Q: Which surface of the target, a bacterial GCN5-related N-acetyltransferase, does this nanobody cover?

Target: MPLTWREATAADLPLLAEWNHQLIRDEGHRNAMTVPELIERMQGWLRAEYQAIVFCAAGEPVAYALYRHDDESLYLRQFFVRRDRRRLGLGRAAITALRHEIWPQETRLTLDVLCGNTAGIAFWHAVGYRDYCLTLEIPPA

Starting nanobody: QVQLQESGGGLVQAGGSLRLSCAASGSISPGNIMGWYRQAPGKQREFVAISIGDFYFVAGSVKGRFTISRDNAKNTVYLQMNSLEPEDTAVYYCNVERGDDDYWGQGTQVTVSA

The two are predicted to dock like this:
Amino acid sequence: MPLTWREATAADLPLLAEWNHQLIRDEGHRNAMTVPELIERMQGWLRAEYQAIVFCAAGEPVAYALYRHDDESLYLRQFFVRRDRRRLGLGRAAITALRHEIWPQETRLTLDVLCGNTAGIAFWHAVGYRDYCLTLEIPPA
Amino acid sequence: QVQLQESGGGLVQAGGSLRLSCAASGSISPGNIMGWYRQAPGKQREFVAISIGDFYFVAGSVKGRFTISRDNAKNTVYLQMNSLEPEDTAVYYCNVERGDDDYWGQGTQVTVSA
């Protein structure tokens, strides 16, 4: 089936925030923000430095990507595939579309992934990302 | 190891159609990327179409004119090219991406005359 995409609009914010809330839980982030708080954050990001793409299949939104252009790289902050559409190659197809049709060619591509997210790390390696550096922490008491 | 055999290129008048085929030998799964790229003289190779899993898409420059399809039982990918224009003239390459490995065919020439 054809994969299509479009830029996110304000009408998409409730959907994207709900997906972001699910993404936070799927990846084990320490973020306790509610869906209304996530709407406000997403709106602020899109008004400033971030862009979002909504991927569609069979007339339905199925995934999104939130990213920004840095001076020498393109940073992917969020990428989420609808839970009931995971296993059909959709995630890999969406990243491939970003790289070929949406993102500038020959640009360094970066993202962050939690160390404990082994499935996510395997996915990002499979689509072509390599480890670059580690962020280490001394957690607060 | 994967070997790719393209076919179906040739000379066609503007407005015409061609169908390219690429048969892959070796172990390919539906989740591996199969696709088409092209390179015109003096230009960089550019993306044309990709099939991956249940999904496909084409480059914006050929949307509405080119269609990609795949027969997983035959490990074959097809590119249907309609409404051809002289700017579609290029060598068309089949590509398979499997893990870290990237396989390319030898290419087939497509020439579109005015």

A: It covers the target's N-terminal strand, the loop around Leu88 and the helix from Leu90 to Glu101, mainly using CDR2 and nearby framework. Numbering is sequential along each chain. All structures and binding outcomes here are computed, not measured.

Q: Does Ile50Leu/Phe57Tyr/Val58Glu in CDR2 make a better or worse binder?

A: Neither; predicted binding stays comparable. Tyr57 adds hydrogen bonds to the target's Trp5 and Glu101 but leaves its Thr96, while Leu50 gains target Ala93. Gains and losses may cancel, and the start remains the running best.

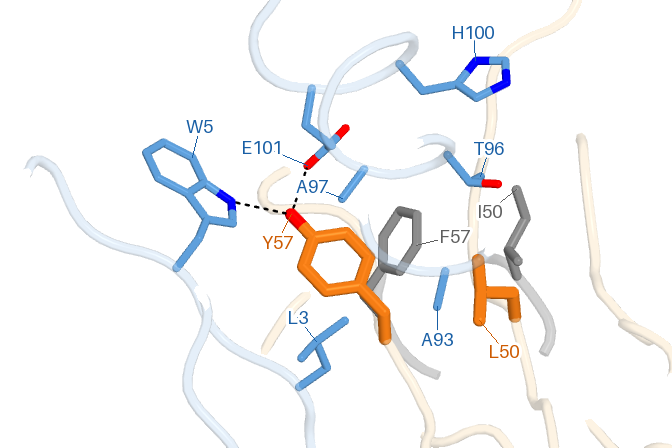
Phe57Tyr/Ile50Leu near target Trp5, Thr96 and Glu101, with old side chains gray, new ones orange and target residues blue. Only one of the repeated predictions is pictured each time, with dashes for its possible hydrogen bonds; the text counts only contacts that most of the models share.

Q: Does Gly53Asn/Phe57Leu/Asp100Ala outperform the running best?

A: Yes, it is predicted to, and becomes the running best. Gly53 only grazed the target's Leu88; Asn53 rests against it and hydrogen-bonds to its backbone, plausibly anchoring CDR2. Leu57 loses target Trp5, and Ala100 in CDR3 brushes target Ala126. No single change can take the credit.

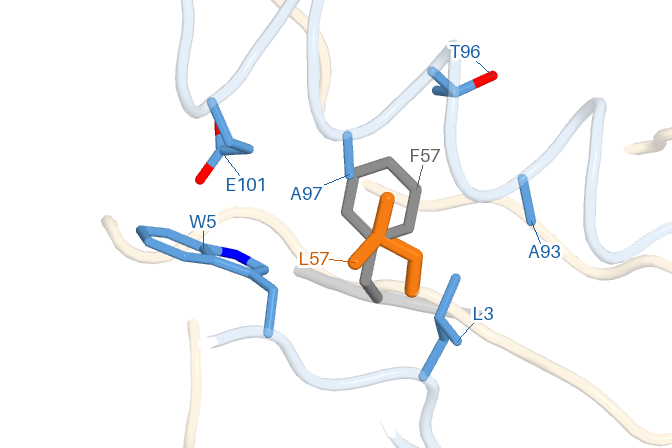
Phe57Leu near target Trp5, Thr96 and Ala97.

Q: How does Ile52Phe/Tyr56Trp affect recognition of the target?

A: Predicted recognition is essentially the same, so neither change is kept. Phe52 reaches beyond the target's Gly89 to Leu90 and Ala93. Trp56 preserves the backbone hydrogen bonds to target Met1 and Leu3, which need no particular side chain.

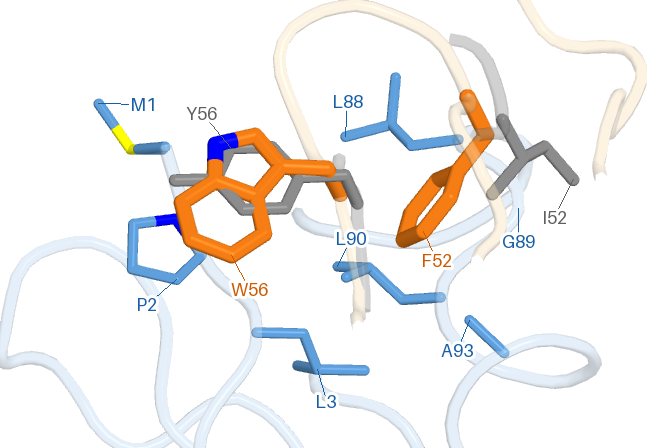
Tyr56Trp/Ile52Phe near target Met1, Pro2, Gly89 and Ala93.

Q: Does Asn53Gly/Phe55Val/Ala100Leu retain, exceed or fall short of the running best's binding?

A: It falls short in the prediction. Gly53 gives up the hydrogen bond to target Leu88, and the smaller Val55 loses the target's Ala57 and Leu88. Leu100's new packing on target His125 and Ala126 apparently cannot compensate.

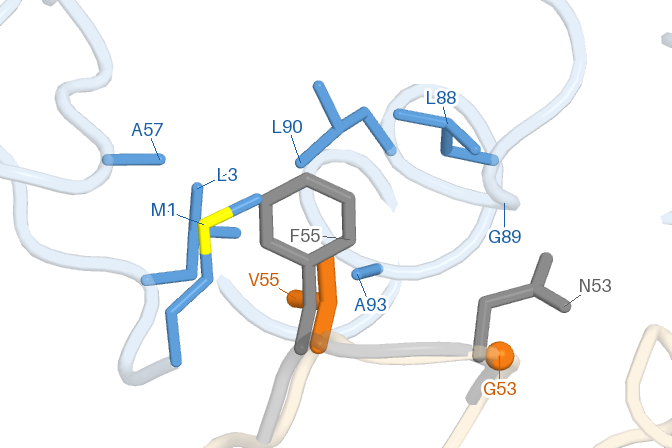
Phe55Val/Asn53Gly near target Met1, Ala57, Leu88 and Leu90.

Q: Is the binder better or worse with Phe55Met/Ala100Asp?

A: It is predicted to be worse. Phe55 filled a hydrophobic patch formed by the target's Met1, Ala57, Leu88 and Leu90; flexible Met55 keeps only Met1 and adds Leu3. Asp100 makes little contact, so the lost packing is the likelier cause.

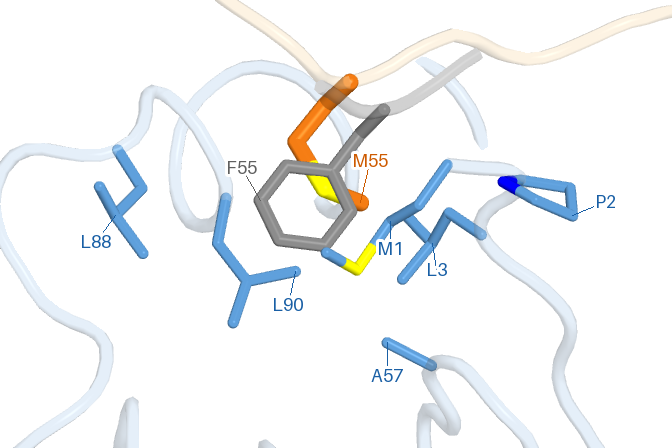
Phe55Met near target Met1, Leu3, Leu88 and Leu90.

Q: Does Ile50Tyr/Tyr56Phe outperform the running best?

A: No, it is predicted to underperform badly. Tyr50 adds a hydrogen bond to the backbone of target Ala93, and Phe56 keeps Tyr56's contacts. However, the binder's Gln44, Phe47 and Ile52 lose contacts while others form, suggesting that a bulky ring against the helix shifts the fit.

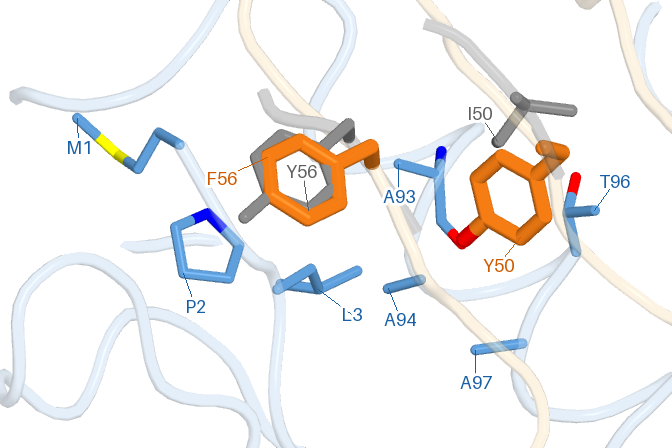
Tyr56Phe/Ile50Tyr near target Met1, Pro2, Ala93 and Thr96.

Q: What does Asn53Thr/Tyr56Phe/Gly99Trp do to recognition?

A: Predicted recognition suffers greatly. Thr53 and Phe56 preserve their predecessors' contacts. In CDR3, Gly99's backbone hydrogen bond to target Arg92 disappears, and Trp99 lies against the target's Ala122, Phe123 and Ala126 instead. That exchange may be costly.

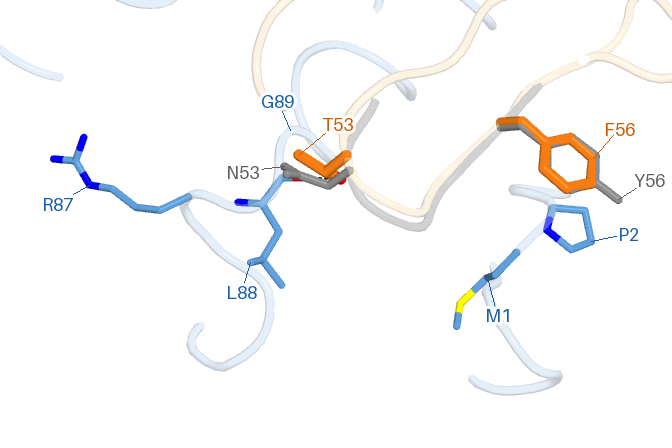
Tyr56Phe/Asn53Thr near target Met1, Pro2 and Leu88.

Q: Does Leu57Ile/Ala59Trp match, exceed or fall short of the running best?

A: Its computed binding falls far short. Ile57 trades the target's Thr96 for Leu3, Trp5 and Ala93, and Trp59 presses on target Glu101, which Ala59 only skimmed. These contacts do not explain the drop.

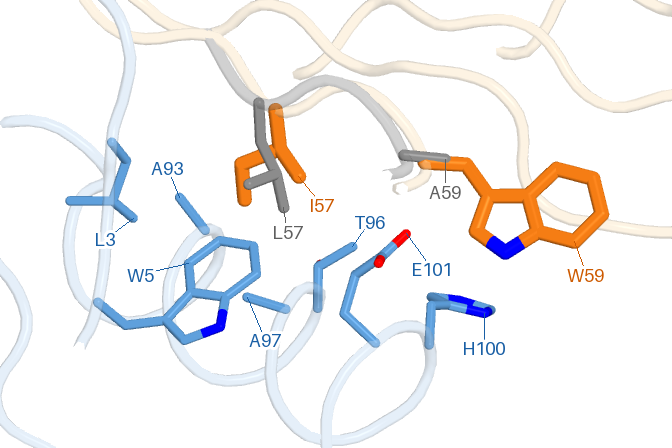
Leu57Ile/Ala59Trp near target Trp5, Thr96 and Glu101.

Q: Does Tyr56Arg/Glu97Arg/Gly99Phe make a better or worse binder?

A: A far worse one in the prediction, with no reliable bound arrangement. The binder's Glu97 formed a salt bridge with target Arg92, so an arginine there could repel it. Gly99's hydrogen bond and Tyr56's packing on target Met1 and Pro2 are also at stake.

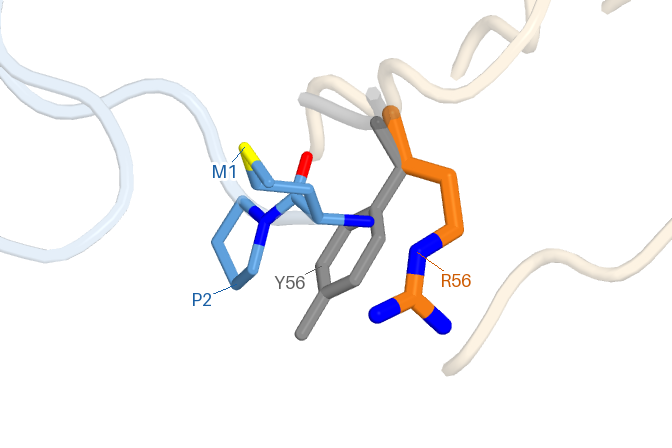
Tyr56Arg near target Met1 and Pro2.

Q: Does Ile28Val/Asp54Glu/Phe55Tyr outperform the running best?

A: Yes, in the prediction, and all three changes carry forward. Tyr55 covers the same hydrophobic patch as Phe55, Glu54 keeps the backbone hydrogen bond to target Met1, and Val28 in CDR1 makes no lasting contact. The binder's Leu57 gains target Trp5, but the contacts otherwise offer little explanation.

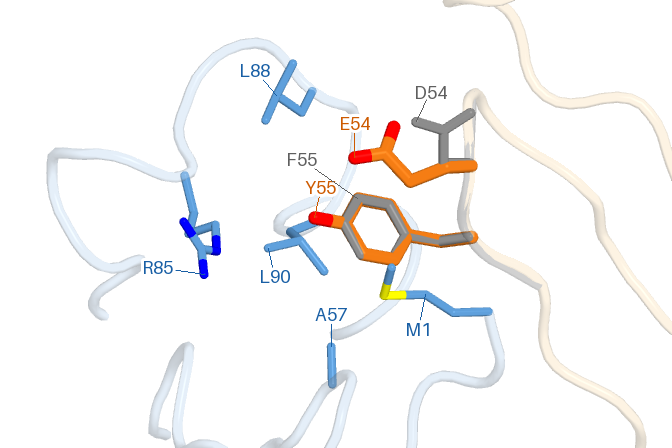
Phe55Tyr/Asp54Glu near target Met1, Arg85, Leu88 and Leu90.

Q: How does recognition respond to Asn53Ser/Glu97Leu/Gly99Asp?

A: It is predicted to suffer greatly. Ser53 keeps the hydrogen bond to target Leu88 but loses the packing. Leu97 removes a negative charge near target Arg92, and Asp99 loses glycine's backbone bond to that arginine. A nearby acid apparently cannot substitute for that bond.

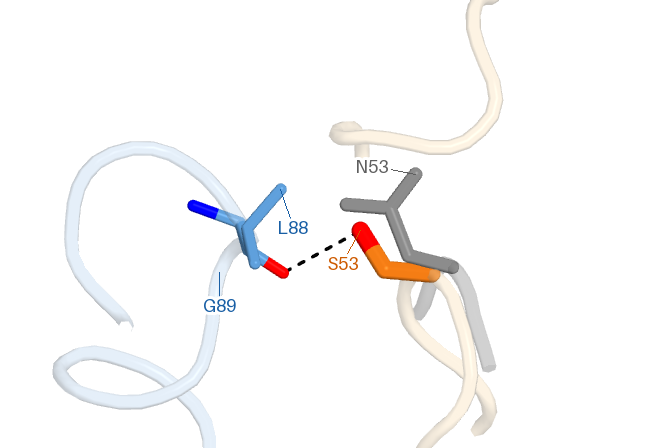
Asn53Ser near target Leu88 and Gly89.

Q: Does Ile50Leu/Tyr55Ile/Tyr56Ile retain, exceed or fall short of the running best's binding?

A: It is predicted to retain it, and the running best stands. Leu50 loses target Ala93, Ile55 holds only target Leu90, and Ile56 loses its packing on target Met1. The surviving backbone bonds at 56 may help, but the contacts leave this tolerance largely unexplained.

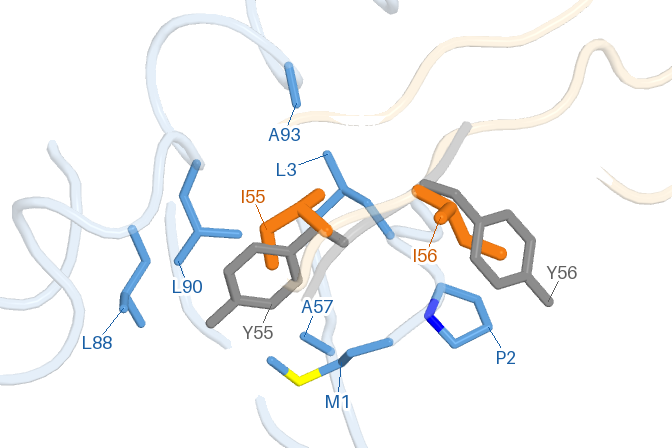
Tyr55Ile/Tyr56Ile near target Met1, Pro2, Leu88 and Leu90.

Q: Is Ile50Met/Leu57Phe a better or worse binder?

A: A better one by prediction, and the new running best. Met50 keeps the target's Ala93 and Thr96. The restored Phe57 adds target Leu3 to Trp5, Thr96 and Ala97, so its ring may fill the space between strand and helix more fully.

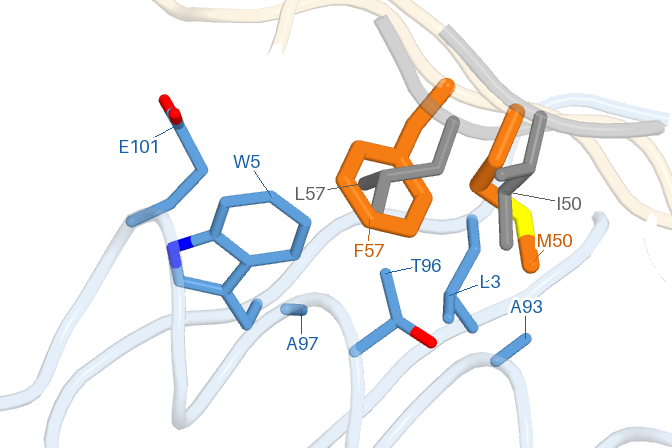
Leu57Phe/Ile50Met near target Leu3, Trp5, Ala93 and Thr96.

Q: Does Met50Leu/Asn53Val/Glu97Val outperform the running best?

A: No, its predicted binding is far poorer. Leu50 loses target Ala93, Val53's side chain cannot hydrogen-bond to target Leu88, and Val97 abandons the salt bridge to target Arg92. Since Leu50 was tolerated earlier, the polar losses look more responsible.

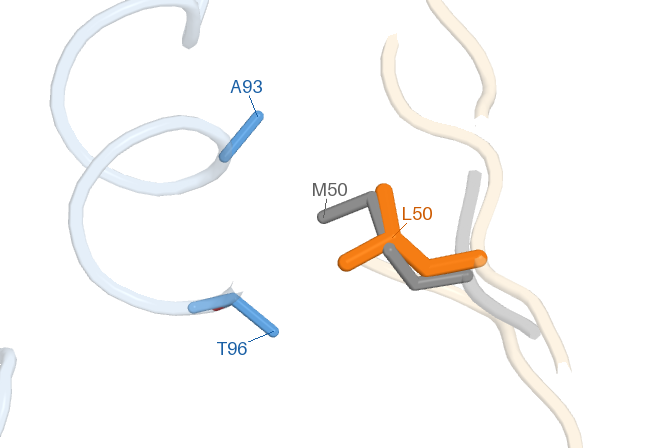
Met50Leu near target Ala93 and Thr96.

Q: What is the effect of Tyr55Gly/Phe57Leu/Ala100Lys on recognition?

A: Predicted recognition suffers severely, and no dependable complex emerges. Glycine leaves no side chain for the patch around target Leu90, and Leu57 removes a second ring. Lys100 also adds charge where alanine brushed target His125 and Ala126.

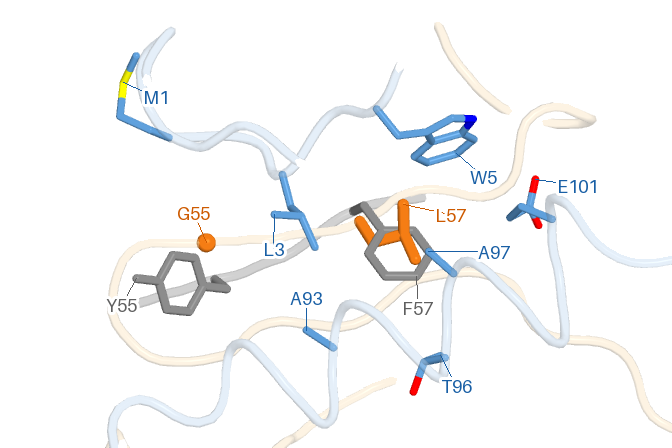
Phe57Leu/Tyr55Gly near target Met1, Leu3, Trp5 and Thr96.

Q: Does Glu97Trp/Ala100Val match, exceed or fall short of the running best?

A: It is predicted to fall far short. Trp97 exchanges the salt bridge with target Arg92 for packing on target Val127, and the binder's Gly99 loses its bond to Arg92 too. Val100 makes only alanine's light contacts, which points to the released arginine.

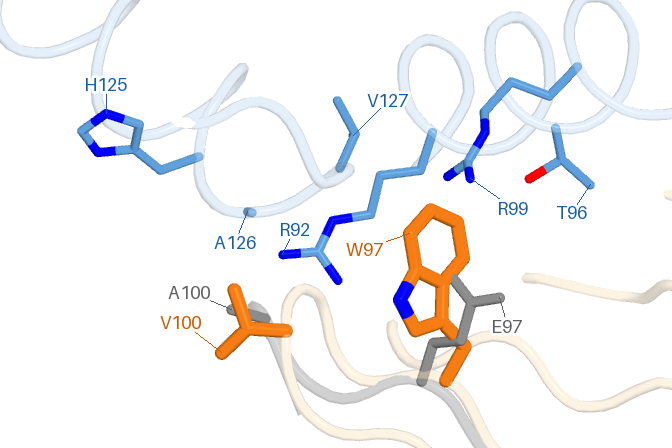
Glu97Trp/Ala100Val near target Arg92, His125, Ala126 and Val127.

Q: Does Ile52Ser/Phe57Leu/Ala100Met make a better or worse binder?

A: A far worse one, as predicted. Small, polar Ser52 loses isoleucine's packing on target Arg92, Leu57 loses target Leu3, and Met100 settles against target His125. The binder's Gly99 again lets go of Arg92, which may add to the cost.

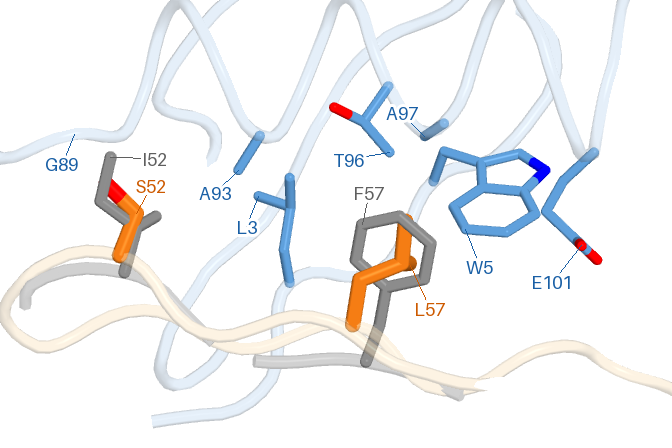
Phe57Leu/Ile52Ser near target Leu3, Trp5, Gly89 and Thr96.

Q: Which design is best overall?

A: The one carrying Ile28Val/Ile50Met/Gly53Asn/Asp54Glu/Phe55Tyr/Asp100Ala, with position 57 back at phenylalanine. It is predicted to bind far better than the start, with a confidently modelled interface.

Final nanobody: QVQLQESGGGLVQAGGSLRLSCAASGSVSPGNIMGWYRQAPGKQREFVAMSINEYYFVAGSVKGRFTISRDNAKNTVYLQMNSLEPEDTAVYYCNVERGADDYWGQGTQVTVSA

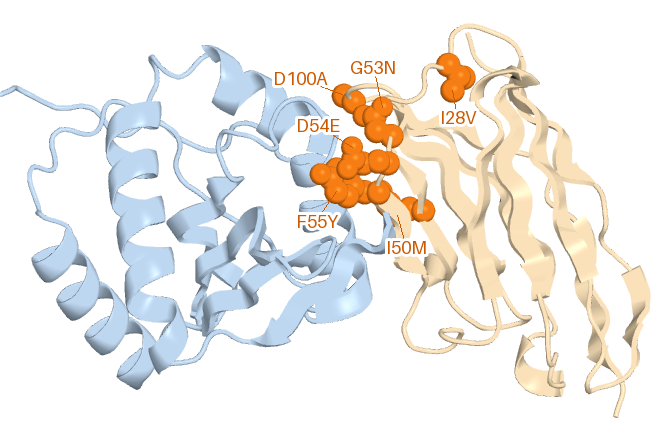
The final complex, with the target pale blue, the binder pale orange and side chains that differ from the start as orange spheres.

Q: What does this target want from a binder?

A: The predictions favor a largely hydrophobic CDR2 held by polar anchors. Binder Met50 and Ile52 lie along the target's helix, Phe57 spans helix and strand, and an aromatic at 55 covers the patch around target Leu90, although isoleucine is tolerated in one design. The backbones of binder residues 54 and 56 pair with the target's N-terminal strand, and Asn53 bonds to target Leu88. In the framework, Tyr37, Phe47 and Gly60 hold the target's His100 and Glu101.

In CDR3, the predictions favor Glu97 and Gly99 to secure target Arg92, and a small alanine at 100. They disfavor replacing either Arg92 partner, bulky rings at 50 or 59, and very small side chains at 52 or 55. Because changes always come in combination, each of these preferences is an inference.